Scientist: This site on the Secundilactobacillus cytokinin riboside 5'-monophosphate phosphoribohydrolase sets charged side chains and exposed backbone beside a hydrophobic patch. How can a minibinder satisfy both?

The target is: MSETGKNIGVFCGSNHGLNPHFTDAAQVVGTYIADHGDTLVYGGGSKGLMGTVATAASARNGKIIGVMPRFLIQRGISDQHISEFIETDTMDERKTKMMQLCDAFIVLPGGFGTLEEFNSLLSWSQMDLHQDPIVLYNVDGFFNPMTAMLENSYNAGFAPAGNRALYLSTDSLEDMVAFFDNFKHVLPDKYTN

The starting binder is: VLPPLTPAMRRLRRKLRRRLRRRARLDSGSGSDDFTGANVSDAEVDRALEEWIALLRRFGFKF

Computed backbone of the complex, before any changes:
Amino acid sequence: MSETGKNIGVFCGSNHGLNPHFTDAAQVVGTYIADHGDTLVYGGGSKGLMGTVATAASARNGKIIGVMPRFLIQRGISDQHISEFIETDTMDERKTKMMQLCDAFIVLPGGFGTLEEFNSLLSWSQMDLHQDPIVLYNVDGFFNPMTAMLENSYNAGFAPAGNRALYLSTDSLEDMVAFFDNFKHVLPDKYTN
Amino acid sequence: VLPPLTPAMRRLRRKLRRRLRRRARLDSGSGSDDFTGANVSDAEVDRALEEWIALLRRFGFKF
Repeated sequence: MSETGKNIGVFCGSNHGLNPHFTDAAQVVGTYIADHGDTLVYGGGSKGLMGTVATAASARNGKIIGVMPRFLIQRGISDQHISEFIETDTMDERKTKMMQLCDAFIVLPGGFGTLEEFNSLLSWSQMDLHQDPIVLYNVDGFFNPMTAMLENSYNAGFAPAGNRALYLSTDSLEDMVAFFDNFKHVLPDKYTN
Repeated sequence: VLPPLTPAMRRLRRKLRRRLRRRARLDSGSGSDDFTGANVSDAEVDRALEEWIALLRRFGFKF
């Protein structure tokens, strides 16, 4: 039995990228969220992988919450599939509201904004500012250089090795669901300097 | 004691209760799939929420 009714935050690219498997993965994630009885929570954009996730969830009659700065809504950038808007004053407030609202996070491939969002979530988790699972949905190894860089930080002594447990990199939906259902947020004792 | 909850605080309370339920299930060591929130009292949730909000405010988060 899997936990249902979660608010699932999704971060991903505003374009599709060059590998068609990126779009396929966004469709899989959007479909899963809706079919699992969860709610998609995302940045509200209509383009790229963002739009693909929202379209896939909407096609399954999923609930979709867009968290968007007011200035983007006023410019007409919002996706028409959104069931509910949460307005923010700034882009920085968007990340904070998503952290407050979501029970789990899925990161699909994307550009610098997507990478920044993942690293913000990871940083906040290791500071105990949130305790939610984070999954890098690792399409064709897209995130391998990122996780290798994190390993450098552990091996060089800049982060405790226990932080590996704060996220999962996987291309398996089944592994992702198991990670969400079994996640315990455990931090090393203080004074890891 | 918390003041009346803002929408942001209510969102945090909801997700905190879900997290506490999951942790209680996992700590019991059972194979139970019970996500109903048995074993998590409102008082326990509210106490944990006060601590969590206090931490978030120290880091500059607003509610």

Colleague: All structures and binding effects here are computed predictions, with none measured experimentally. The binder's arginine-rich first helix faces polar target loops, including E3, D103 and D132. Its second helix and tail cover the patch around target L129.

Scientist: What does the binder swap S32A do?

Colleague: S32 lies in a loop with no lasting target contact. Predicted binding is essentially unchanged, so serine stays. Alanine makes no stable contact either, which probably explains the indifference.

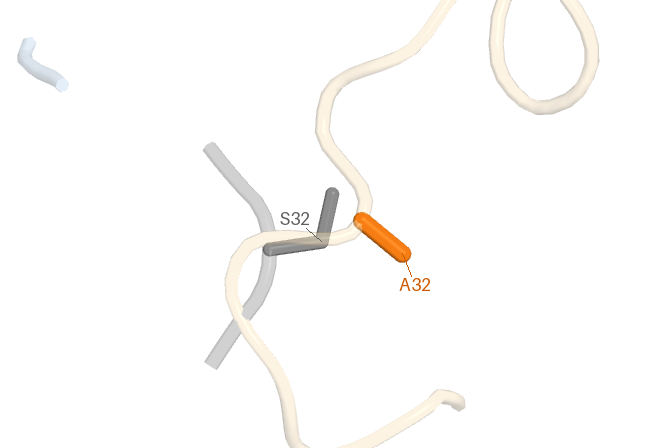
Binder swap S32A, old side chain gray and new orange, with no target residue (blue in other close-ups) near enough to draw. In every panel, a dashed line is a polar contact in that particular model; the description keeps to bonds found in a majority of the models.

Scientist: And L26D, in the first helix?

Colleague: L26 rests against target N182 and K184. The variant is strongly disfavored by the calculation and has no reliable placement. Aspartate might seem a natural partner for lysine, but leucine's nonpolar contact may matter more.

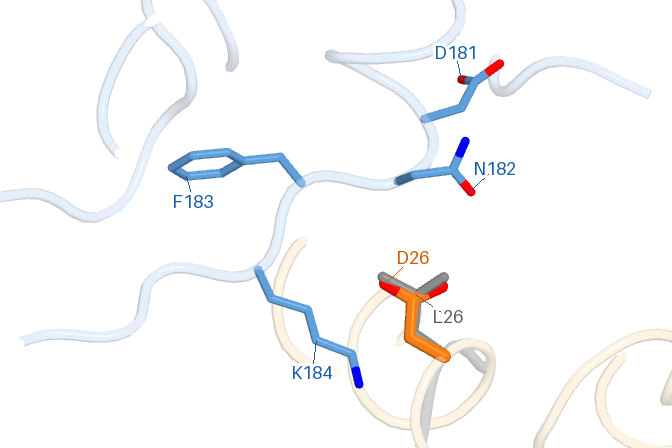
L26D overlaid on the earlier pose, beside target N182 and K184.

Scientist: How about F59I, in the second helix?

Colleague: F59 lies against target M127 and L129. The modelled interaction gets weaker. Isoleucine keeps L129 but misses M127, and binder L55 loses target D128. A flat ring may span this patch better than a branched chain.

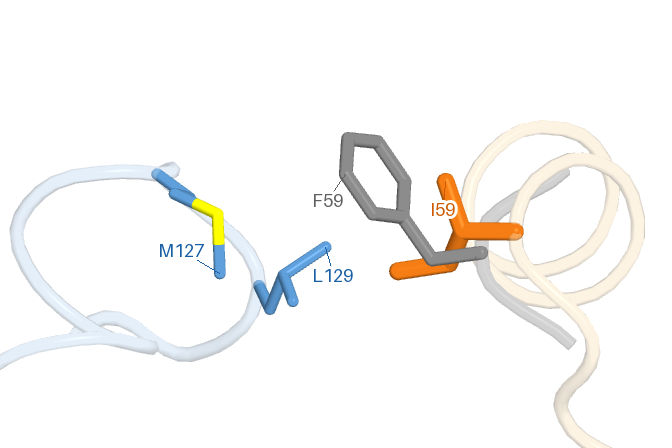
F59I with target M127 and L129.

Scientist: What happens with R23L?

Colleague: R23, in the first helix, touches target K184, bringing two positive charges together. The variant is predicted to bind far more weakly, with no dependable pose. Removing an apparent repulsion need not help, and the contacts do not explain this loss.

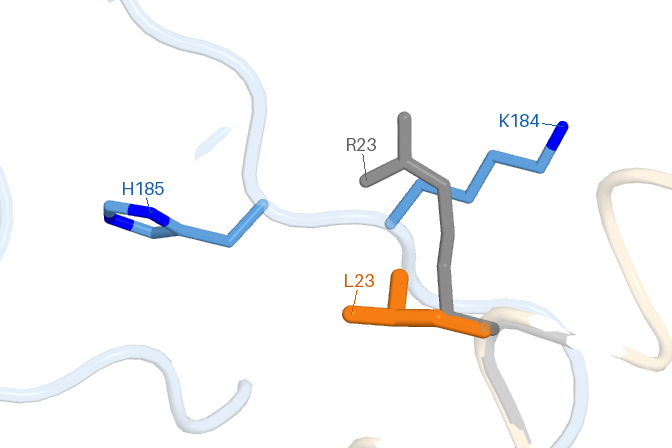
R23L overlaid on the earlier pose, near target K184 and H185.

Scientist: Suppose L56Y and K62T come together?

Colleague: L56, in the second helix, touches target L129, while K62 in the tail only grazes target Q100. The pair is predicted to diminish binding. Tyrosine adds contact with target M99 and Q100 and a hydrogen bond to the L129 backbone, and T62's backbone bonds to Q100. Meanwhile, binder L12 and R14 lose their contacts with target Q100 and G5. Neither swap can be blamed alone.

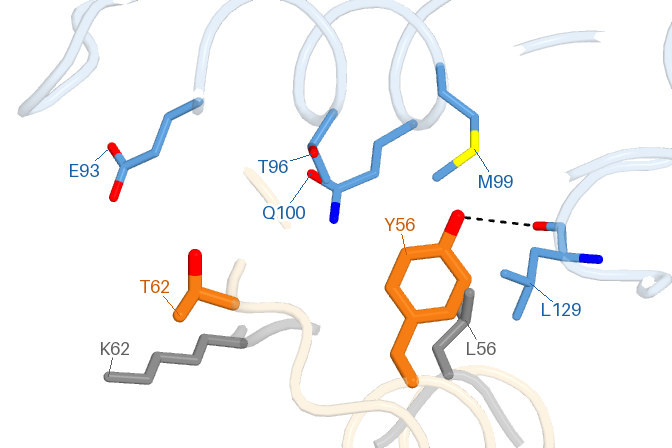
L56Y and K62T with target T96, M99, Q100 and L129.

Scientist: And L56H by itself?

Colleague: It replaces the same leucine against target L129. The modelled interaction gets stronger, and this becomes the working design. Histidine touches target M99, Q100 and L129, hydrogen bonding to Q100 and the L129 backbone. Binder R11 also gains a salt bridge to target E84. L12 and R14 lose the same contacts as before, so those losses alone cannot explain the previous result. A compact polar ring probably suits this border between greasy and polar surface.

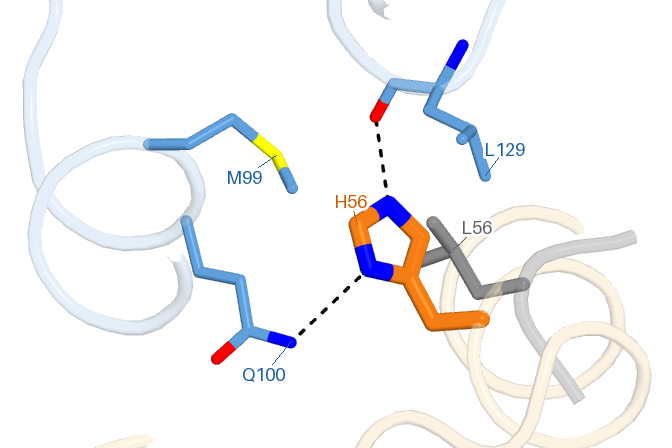
L56H with target M99, Q100 and L129.

Scientist: With H56 in place, what does R19W do?

Colleague: R19, in the first helix, lies along target Q131 and hydrogen bonds to it. The swap is computed to be highly unfavorable, leaving the binder's position uncertain. Rigid, bulky tryptophan probably cannot reproduce arginine's flexible polar reach.

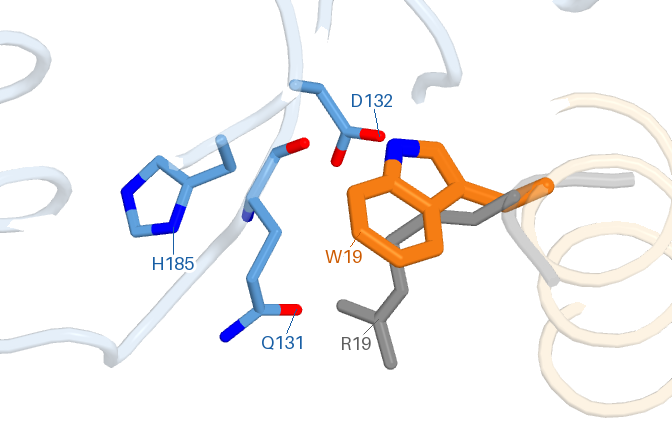
R19W overlaid on the earlier pose, near target Q131, D132 and H185.

Scientist: What about R23L in this background?

Colleague: Here R23 touches target K184 and also bonds to the H185 backbone. Again the modelled interaction gets much weaker, and no clear pose emerges. Leucine's side chain cannot make that bond, but it fares as badly in the starting design, which lacks the bond.

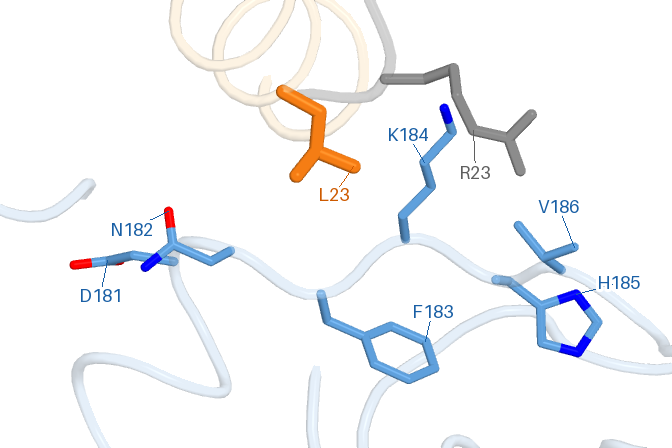
R23L overlaid on the earlier pose, beside target residues D181 through V186.

Scientist: And K15E?

Colleague: From the first helix, K15 forms a salt bridge with target D132 and bonds to the backbone of M99, Q100 and C102. The swap is predicted to diminish binding sharply, with no trustworthy placement. Glutamate cannot donate those hydrogen bonds and is probably repelled by target D103 and D132.

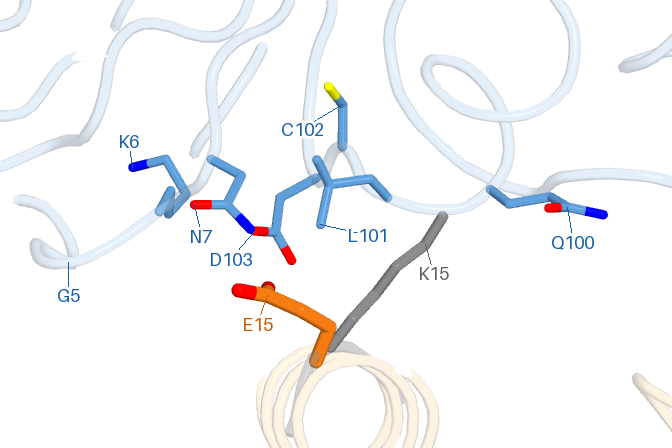
K15E overlaid on the earlier pose, near target Q100, C102 and D103.

Scientist: How does R23Y fare with W52R?

Colleague: R23 meets target K184 and H185, while W52, in the second helix, now leans on target Q100. The calculation strongly disfavors the pair. The binder shifts, with R52 forming a salt bridge to target D92 and Y23 finding no stable partner. Binder R18 loses its bridge to target E3, and H56 its packing against target M99 and L129. The new charge pair may draw the binder out of place, though the swaps' effects are not separable.

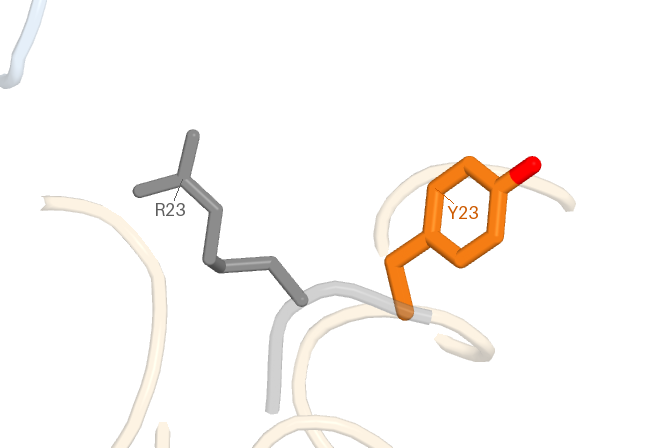
R23Y with the old binder overlaid on the new pose, and no target residue near enough to draw.

Scientist: What about R23A with H56V?

Colleague: These replace R23, by target K184 and H185, and the histidine bonded to target Q100 and L129. The variant is predicted to bind much more weakly and cannot be placed reliably. Neither new side chain can hydrogen bond, which may contribute, but either swap could dominate.

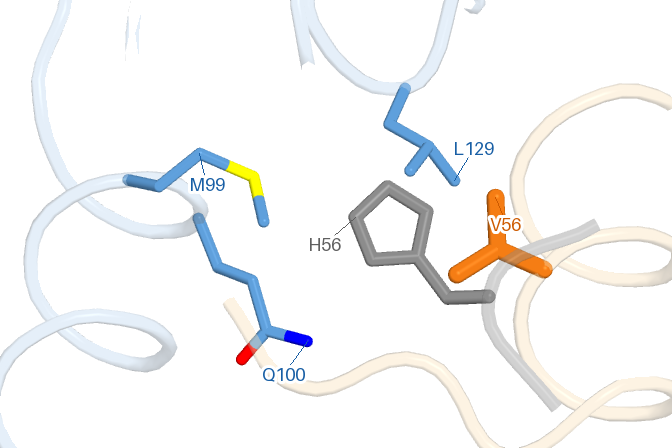
H56V overlaid on the earlier pose, with target M99, Q100 and L129.

Scientist: And R23Q with W52M?

Colleague: Again R23 starts beside target K184 and H185, and W52 against Q100. This pair is predicted to boost binding, so both swaps join H56 in the working design. M52 settles against target L129, while Q23 has no persistent contact. Elsewhere, binder R11 trades target E84 for I86, and binder R18 and K62 gain hydrogen bonds to target T4 and K97, though H56 loses target M99. Flexible methionine may fit the hydrophobic patch, and glutamine may keep position 23 strongly polar without repelling K184. Neither earns the credit alone.

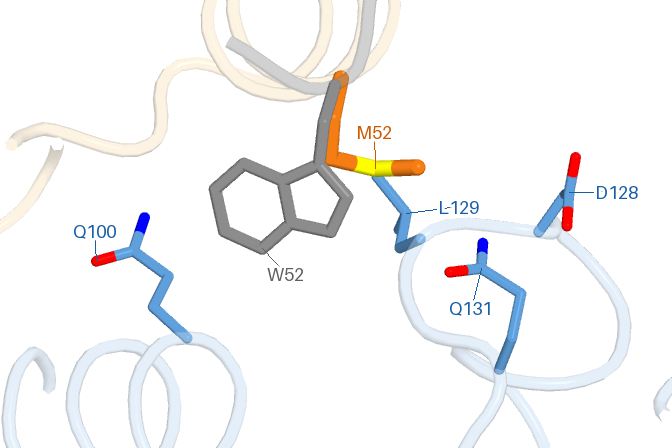
W52M with target Q100, D128, L129 and Q131.

Scientist: From there, what does R22V do?

Colleague: R22 reaches from the first helix to bond with the backbone of target F183. The swap is computed to be very unfavorable, with no convincing pose. Valine's side chain cannot supply that bond, and its branching may also destabilize the helix.

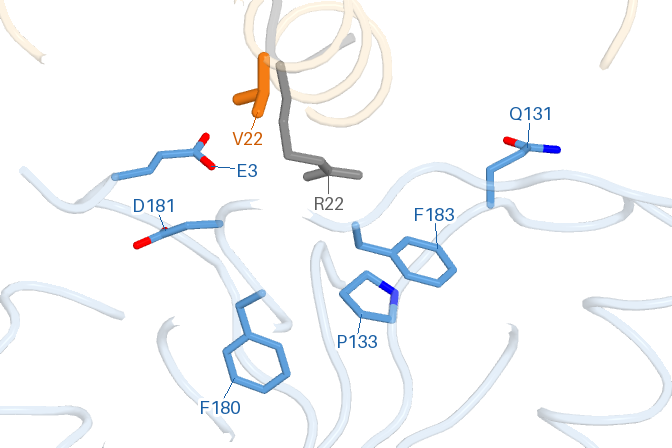
R22V overlaid on the earlier pose, near target E3, D181 and F183.

Scientist: How about F59H?

Colleague: F59 still covers target M127 and L129. The modelled interaction holds about level, so phenylalanine stays. Histidine keeps both contacts, unlike isoleucine, suggesting that ring shape matters more here than hydrophobicity alone.

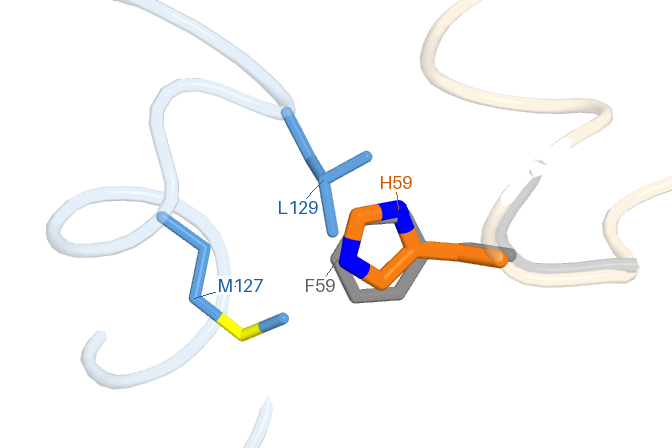
F59H with target M127 and L129.

Scientist: And S32A combined with F59H?

Colleague: S32 has no regular partner, and F59 touches target M127 and L129. The calculation is roughly indifferent, and neither swap is kept. H59 preserves both contacts and A32 remains free. Binder F35 gains contact with target S2 and E3, to no evident benefit.

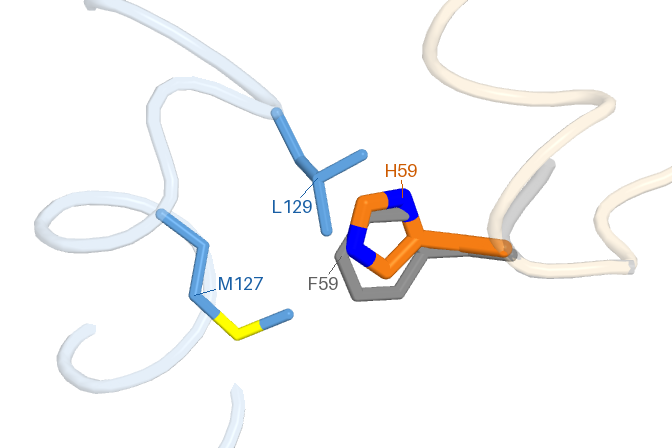
F59H in the paired variant, with target M127 and L129.

Scientist: Which design comes out best overall?

Colleague: The one carrying R23Q, W52M and L56H, which is predicted to bind far more tightly than the start, with a confidently modelled interface.

Its sequence is: VLPPLTPAMRRLRRKLRRRLRRQARLDSGSGSDDFTGANVSDAEVDRALEEMIALHRRFGFKF

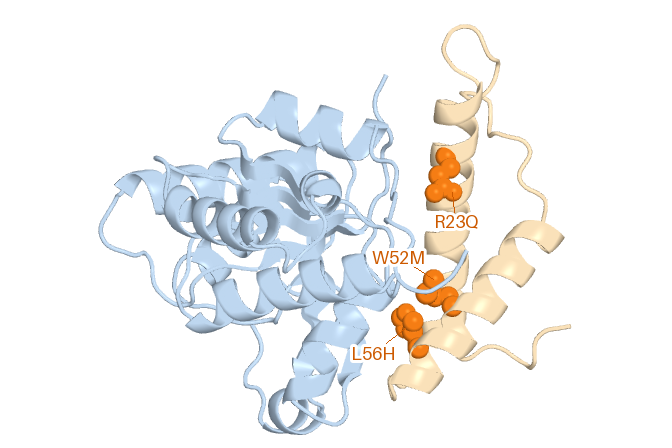
The final complex, target pale blue and binder pale orange, with the side chains from R23Q, W52M and L56H as orange spheres.

Scientist: So what does this target want from a binder?

Colleague: Along the first helix, the predictions favor long hydrogen bond donors: K15 at target D132 and nearby backbone, R19 at target Q131, and R22 at the target F183 backbone. Nonpolar L26 suits target N182 and K184. Binder R18 bridges target E3 and D103, though no variant tests it.

Around target L129, they favor a compact polar ring at binder position 56 and a flat ring at 59, with the untested F61 adding hydrophobic contact. Methionine at 52 is favored together with glutamine at 23.

They disfavor acidic swaps at 15 and 26, tryptophan at 19, valine at 22, leucine at 23 and isoleucine at 59. Broadly, the predictions favor keeping the first helix's polar contacts polar, and covering the hydrophobic patch while hydrogen bonding to its rim.